Mutations in a minibinder against a Panacea domain protein

The binder covered a largely acidic surface of the antitoxin SocA-like Panacea domain-containing protein from Campylobacterales. The site ran from the end of one helix, through a loop rich in glutamate and aspartate, to another helix and a strand, with hydrophobic side chains set among the charges.

Target sequence: MDMTKVANVILYMLHKQVKLLNDKKLSILLFLMDYNHLKYCGKKIFGDEYIKGSRSPEPKLLSELFEIIATEEVLEDEDDRVFFIQELLDNMDIDIIERENFTELHFVEIGIDYDEDLFDDDELKTINKLVNQYKEATPRVIANDTFKIDEYRAKEKGEVII

Starting binder sequence, 69 residues: SRIRRRFLELFAEYARGPKGLLFRAMRFAFFFEDHPELGFDDHFRIFREEFGPYLSDDQLREILSILAE

Structure prediction before any mutation:
């Protein structure tokens, strides 16, 4: 997984004023970006594995990092996952918002600009297409669209989709 | 080494504030590690500016001193 690209696509979406951008909407958009790029260009952009969850596709490593963040778990200094979290924190603040039955992560700008040069032209086309399509969409709307994907439908809960 | 872990554990013990405050402390720890050219007093001023609402000056010094080990 390319955490530098993940951090920069978050900054890009904040710059583009994508609405309702929380950890759940981000997770589904990353799946769709990697799914579409893999389908049309033969490779993923971000490179996480995506698991069929109860309600939506879930990025495997990124979901683990978000759980660490949401629970405020203190990692050992030598834990390799510290470096992935550092990459996010070098680029943004993360607000932890408690809802009645779940915790939500919100990404907050701190004056760091995104770097388009991290992405090639085909990657930017994939990202822009999905950002434009789902700019105003709720996570539920996006998740419902993922249910139409044959590769998603073919898996059992807990299995790797891509 | 367990310096960053001990810093964060003591911060979490003393600080009372909104959720996410610990990650701001973690980012500060990375900043401290990345800026050895700054002295303790400069780091303390930066640390107090951000976390002063949640901690006393004595607590700030105690916590920051862990990173300076």

The binder's first helix lay against the target loop around Val74, Glu76 and Asp77. A binder loop reached target Glu72, Ile96 and Glu98, and the binder's second helix crossed target Ile69, Val82, Gln86 and Leu89. All structures and outcomes here were computed predictions, and none was measured at the bench. Each variant was made from and compared with the reference, the best design up to that point, beginning with the starting binder.

Variant 1 combined Arg5→Gly and Leu8→Lys in the first helix. Both original residues touched target Val74, and Arg5 also had a salt bridge to Glu76 and a backbone hydrogen bond to Asp77. The result was a large predicted loss, with no reliable placement of the binder. Glycine may have loosened the helix, or lysine may have suited the valine poorly.

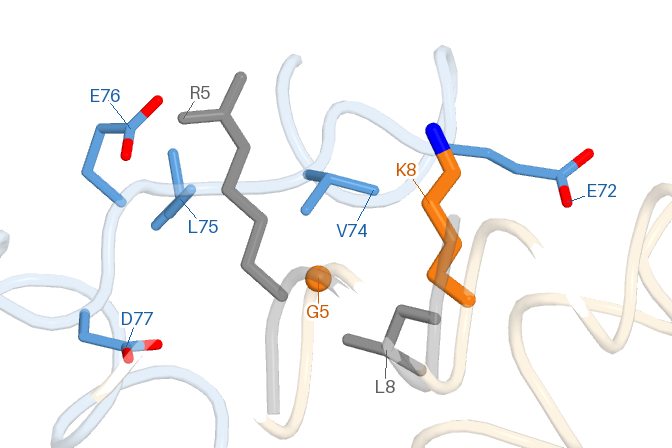
Arg5→Gly and Leu8→Lys near target Val74, Glu76 and Asp77, with old side chains in gray, new ones in orange and target residues in blue. In every panel, a dashed line is a polar contact in that particular model; some don't hold up in repeat predictions, and the text doesn't count them.

Variant 2 carried Lys19→Val in the binder loop, where lysine lay across target Ile96 and paired with Glu98. This mutation was predicted to impair binding severely, and the binding mode became uncertain. A short, uncharged valine probably could neither span the isoleucine nor replace the salt bridge.

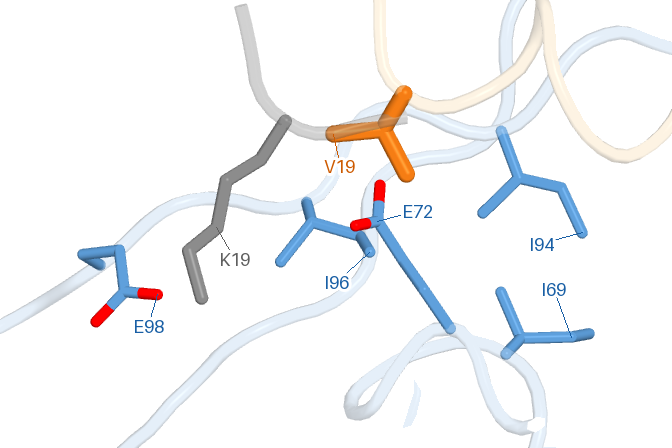
Lys19→Val beside target Glu72, Ile96 and Glu98.

Variant 3 changed neighbours in the first helix, Arg4→Glu and Arg5→Ser. Arg4 rested against target Asp77 and hydrogen-bonded with it, while Arg5 contacted Val74, Glu76 and Asp77. The pair was expected to hurt greatly, and no dependable complex emerged. Repulsion between the new glutamate and the acidic loop was a plausible cause, as was serine's short reach.

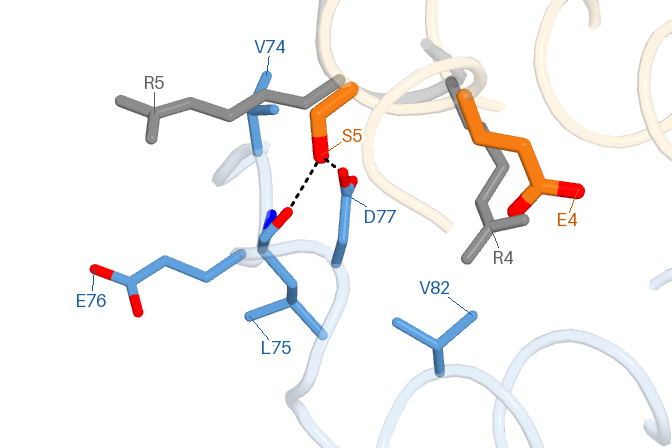
Arg4→Glu and Arg5→Ser with target Val74, Glu76 and Asp77.

In variant 4, the second helix received Leu21→His and Arg27→Met. Leu21 only grazed target Glu72, whereas Arg27 leaned on Leu89, hydrogen-bonded to the Met92 backbone and formed a salt bridge with Asp93. A large predicted loss followed, leaving the new contacts unresolved. Methionine cannot reproduce arginine's polar bonds, which made it the likelier cause, though it was not tested alone.

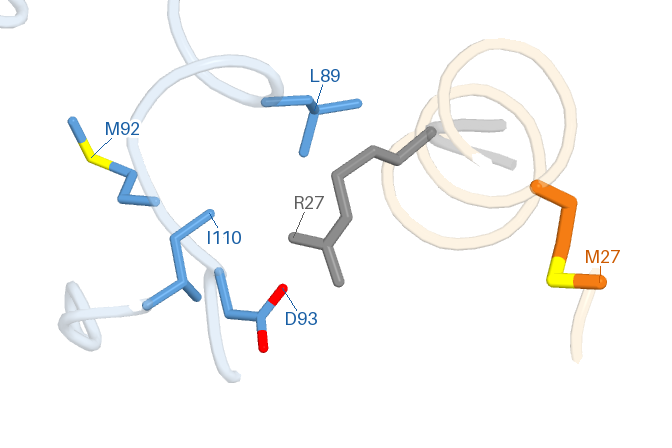
Arg27→Met, overlaid on the reference pose, near target Leu89, Met92 and Asp93.

Variant 5 made the single mutation Arg4→Trp, replacing the arginine held against target Asp77. It was predicted to impair binding, and the binder had no well-defined position. Tryptophan keeps the same backbone groups, so the loss suggested that the side chain mattered too, perhaps through arginine's charge or flexible reach.

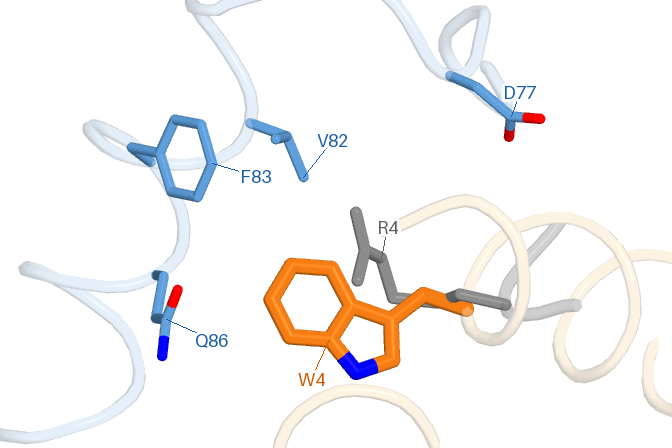
Arg4→Trp among target Asp77, Val82, Phe83 and Gln86.

Variant 6 paired Lys19→Trp with Phe30→Ala. Lys19 had met target Ile96 and Glu98, and Phe30, in the second helix, had covered Val82 and Gln86. Together the mutations were expected to hurt badly. No trustworthy arrangement was found, but losing a salt bridge at one site and hydrophobic bulk at the other could each have contributed.

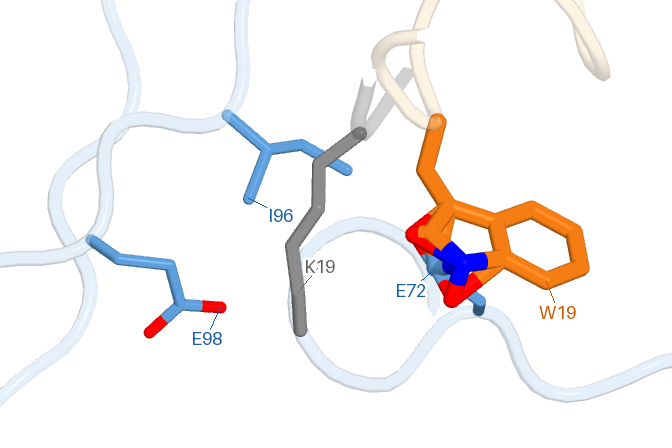
Lys19→Trp with target Glu72, Ile96 and Glu98.

Variant 7 introduced Leu8→Gln and Arg27→Phe. The leucine had touched target Val74, and the arginine had engaged Leu89, Met92 and Asp93. The predicted loss was large, and the interface could not be modelled with confidence. The pair may have mismatched both sites, offering a polar amide to a valine and a nonpolar ring to an aspartate.

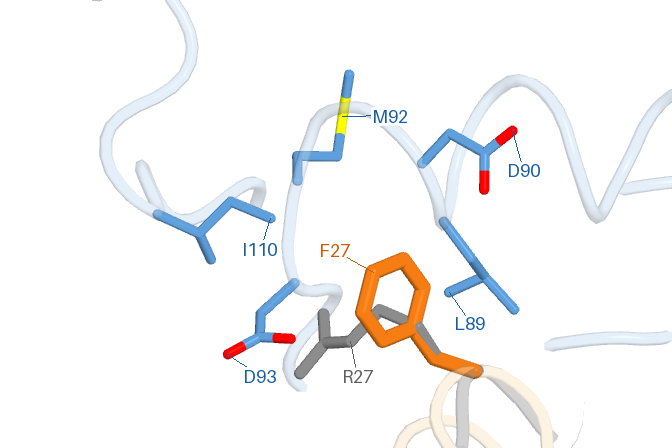
Arg27→Phe, superimposed on the reference pose, beside target Leu89, Met92 and Asp93.

Variant 8 contained Leu21→Arg and Phe30→Tyr. Leu21 sat at the fringe of target Glu72, while Phe30 pressed against Val82 and Gln86. The combination was predicted to impair binding strongly and gave no clear docking geometry. There may have been no room for the tyrosine hydroxyl, although the arginine could equally have disturbed the binder's own fold.

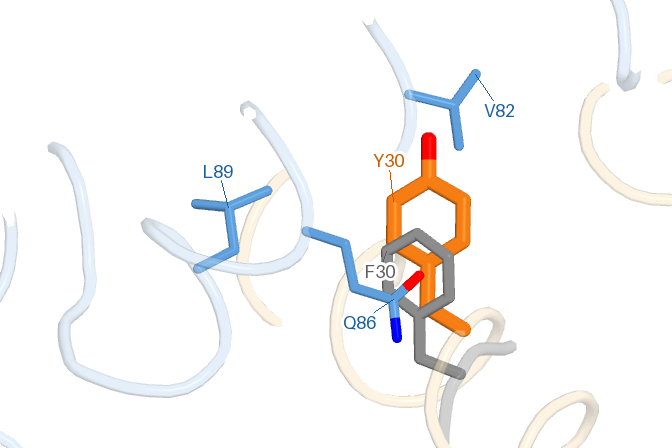
Phe30→Tyr near target Val82, Gln86 and Leu89.

Variant 9 placed Arg24→Leu and Arg27→Pro in the second helix. Arg24 had no consistent partner on the target, while Arg27 reached Leu89, Met92 and Asp93. This brought a large predicted loss and an unsettled complex. Proline probably disrupted the helix as well as removing the salt bridge, and the part played by position 24 remained unknown.

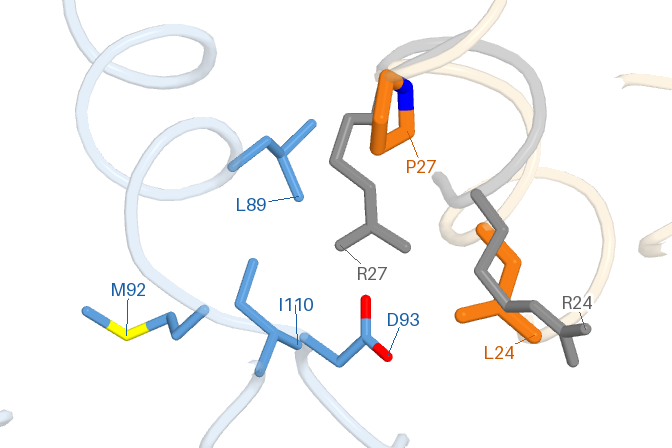
Arg24→Leu and Arg27→Pro, laid over the reference pose, with target Leu89, Met92 and Asp93.

Variant 10 joined Arg4→Ala to Arg27→Met, replacing the arginines bonded to target Asp77 and to Met92 and Asp93, respectively. These mutations were expected to hurt severely, and no new contacts could be assigned. Removing positive charge and hydrogen-bond donors from both helices likely made the binder a poorer match for the acidic surface.

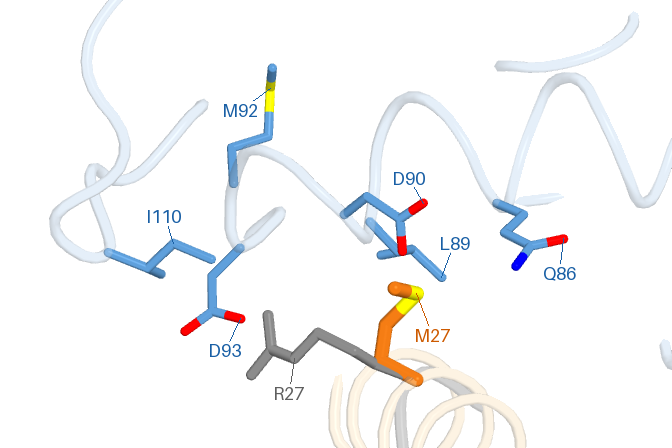
Arg27→Met, overlaid on the reference pose, among target Gln86, Leu89, Met92 and Asp93.

Variant 11 carried Arg2→Gly and Arg5→Gln. Arg2, just ahead of the first helix, brushed target Glu76 and Asp77, and Arg5 lay on Val74 and paired with Glu76. The outcome was a predicted gain, and this variant became the reference. Gly2 still skimmed Asp77. Gln5 gave up the salt bridge but kept the packing against Val74 and Glu76 and the backbone bond to Asp77. The salt bridge thus appeared dispensable, though the contacts did not explain the gain.

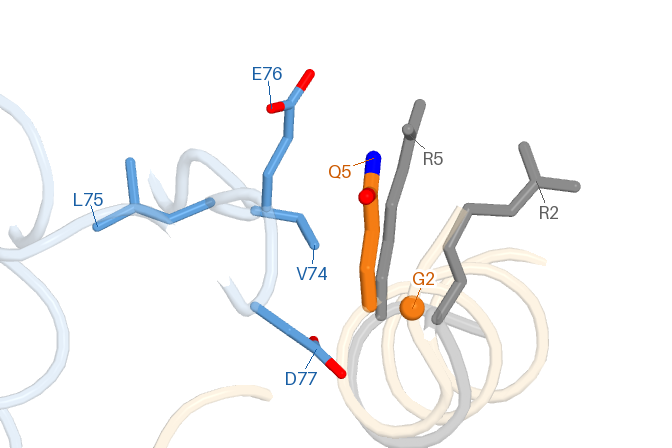
Arg2→Gly and Arg5→Gln along target Val74, Glu76 and Asp77.

Variant 12 made Leu22→Tyr in the second helix, where leucine rested on target Glu72. It was predicted to impair binding. Tyrosine kept that contact, reached Val74 and hydrogen-bonded to the Glu73 backbone, but binder Leu8 lost target Val74 and binder Met26 lost target Ile85. The larger ring may have made its contacts by displacing packing elsewhere.

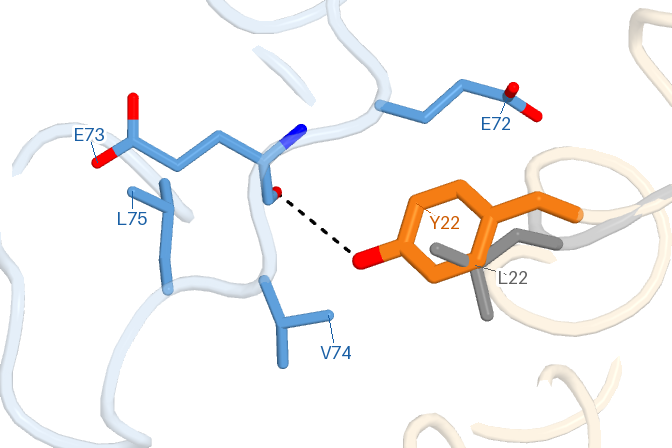
Leu22→Tyr beside target Glu72, Glu73 and Val74.

Variant 13 combined Gly20→Tyr and Phe30→Gln. The loop glycine had hydrogen-bonded through its backbone to target Glu72, and Phe30 had covered Val82 and Gln86. A large predicted loss resulted, without a credible bound structure. Tyrosine may have crowded the close approach to Glu72, while glutamine would have offered less nonpolar surface to Val82.

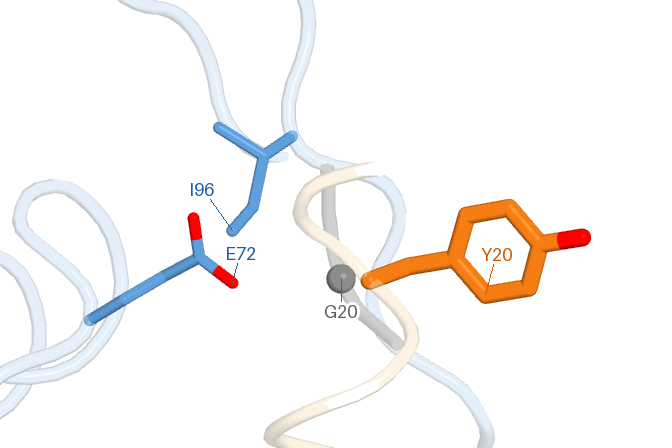
Gly20→Tyr, superimposed on the reference pose, near target Glu72 and Ile96.

Variant 14 introduced Ile3→Arg and Lys19→Arg. Ile3, in the first helix, held target Asp77 through a backbone hydrogen bond, and Lys19 contacted Ile96 and Glu98. The pair was expected to help and was carried into the new reference. Arg3 simply kept the backbone bond. Arg19 retained lysine's contacts and added a salt bridge to Glu72 and a hydrogen bond to the Ala70 backbone. Its broad guanidinium group offered a likely explanation, although the added charge at position 3 may also have contributed.

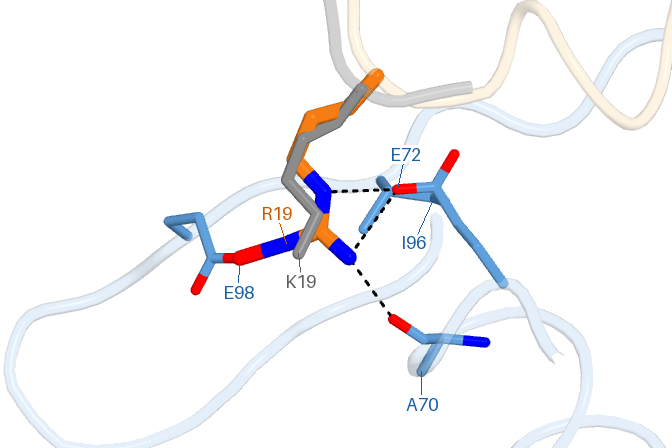
Lys19→Arg with target Ala70, Glu72, Ile96 and Glu98.

Variant 15 applied Gly2→Arg and Gln5→Arg, returning both positions to their starting residues. In the reference, both bonded to target Asp77 through the backbone, and Gln5 lay against Val74 and Glu76. The reversal was predicted to impair binding greatly. Those contacts persisted and the Glu76 salt bridge returned, while binder Met26 lost touch with target Val82. The contacts explained little, but consecutive arginines from position 2 to 6 may have destabilized the start of the helix.

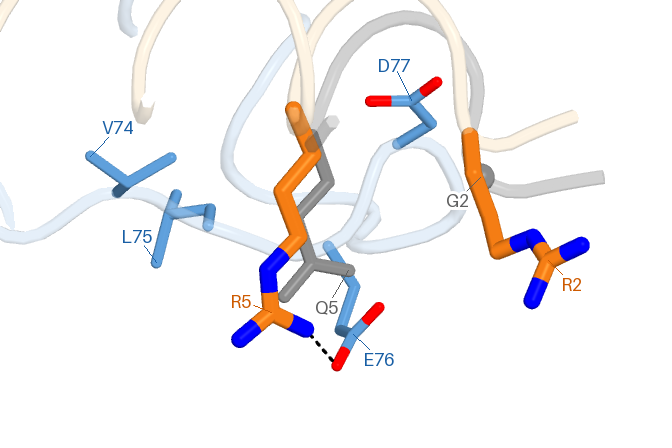
Gly2→Arg and Gln5→Arg near target Val74, Glu76 and Asp77.

Variant 16 paired Arg19→Tyr with Asp34→Lys. Arg19 had linked target Ala70, Glu72, Ile96 and Glu98, while Asp34, in the second helix, scarcely reached Gln86. The predicted loss was large. The binder adopted a different pose, with Tyr19 against target Ile69, Glu72, Leu89 and Ile96 and bonded backbone to backbone with Ile94. Lys34 formed a salt bridge to target Asp77. Either mutation could have driven the shift, and the new contacts apparently did not make up for the old arrangement.

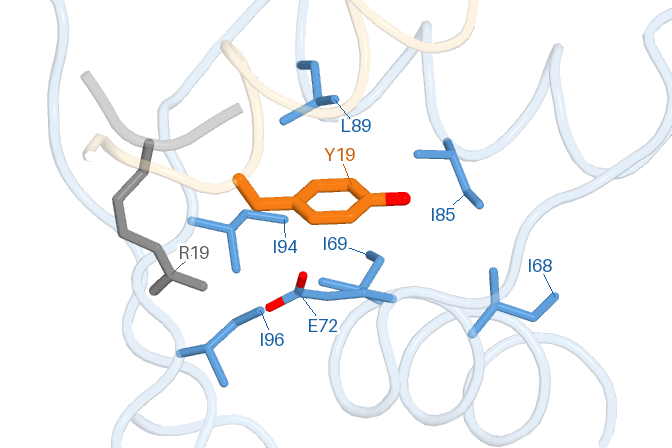
Arg19→Tyr, with the reference binder laid onto the new pose, among target Ile69, Glu72, Leu89, Ile94 and Ile96.

Variant 17 made Phe23→Leu in the second helix, where the reference's ring touched target Ile69, Glu72 and Leu89. It was predicted to improve binding greatly and became the reference. Leu23 nestled against target Ile69 and Ile96. Binder Leu22 gained a backbone hydrogen bond to target Glu72, and binder Asp34 bonded to target Gln86 while nearing the like-charged Asp90. Binder Met26 lost target Val82 and Ile85. The smaller, branched side chain probably let the helix seat more favorably overall.

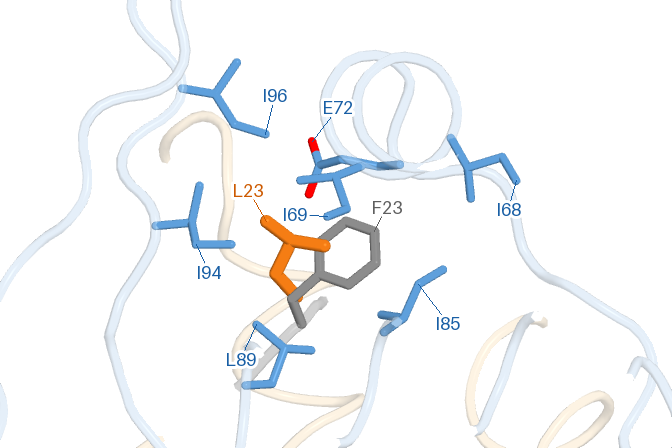
Phe23→Leu among target Ile69, Glu72, Leu89 and Ile96.

Variant 17 was the best design overall, carrying Arg2→Gly, Ile3→Arg, Arg5→Gln, Lys19→Arg and Phe23→Leu. It showed a large predicted gain over the start and a confidently modelled interface.

Final binder sequence: SGRRQRFLELFAEYARGPRGLLLRAMRFAFFFEDHPELGFDDHFRIFREEFGPYLSDDQLREILSILAE

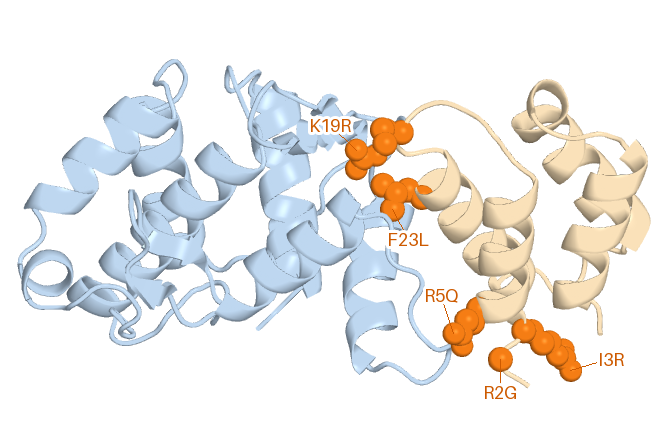
The final complex, with the target in pale blue, the binder in pale orange and side chains that differ from the start as orange spheres.

Along the target's acidic loop, the predictions favored backbone hydrogen bonds, from binder positions 3 to 5 to Asp77 and from positions 20 and 22 to Glu72. Arginine was preferred to tryptophan at binder position 4, and position 19 suited a long, positive side chain, with arginine bridging target Glu72 and Glu98. Position 23 favored leucine over phenylalanine against target Ile69 and Ile96. The best design also kept Leu8 on target Val74, a small Gly20 beside Glu72, Arg27 paired with Asp93, Met26 on Leu89 and Phe30 on Val82. Support for these was less direct, since Met26 was never mutated and the others were changed only in pairs.

The predictions disfavored variants that removed positive charge at binder positions 4, 19 or 27, replaced the hydrophobic residues at 8 or 30, or put tyrosine at 22. More charge was not always expected to help, because Gly2 with Gln5 was preferred to arginines at both positions. On this acidic surface, they favored basic side chains placed at particular carboxylates, with hydrophobic side chains sized to fit between them.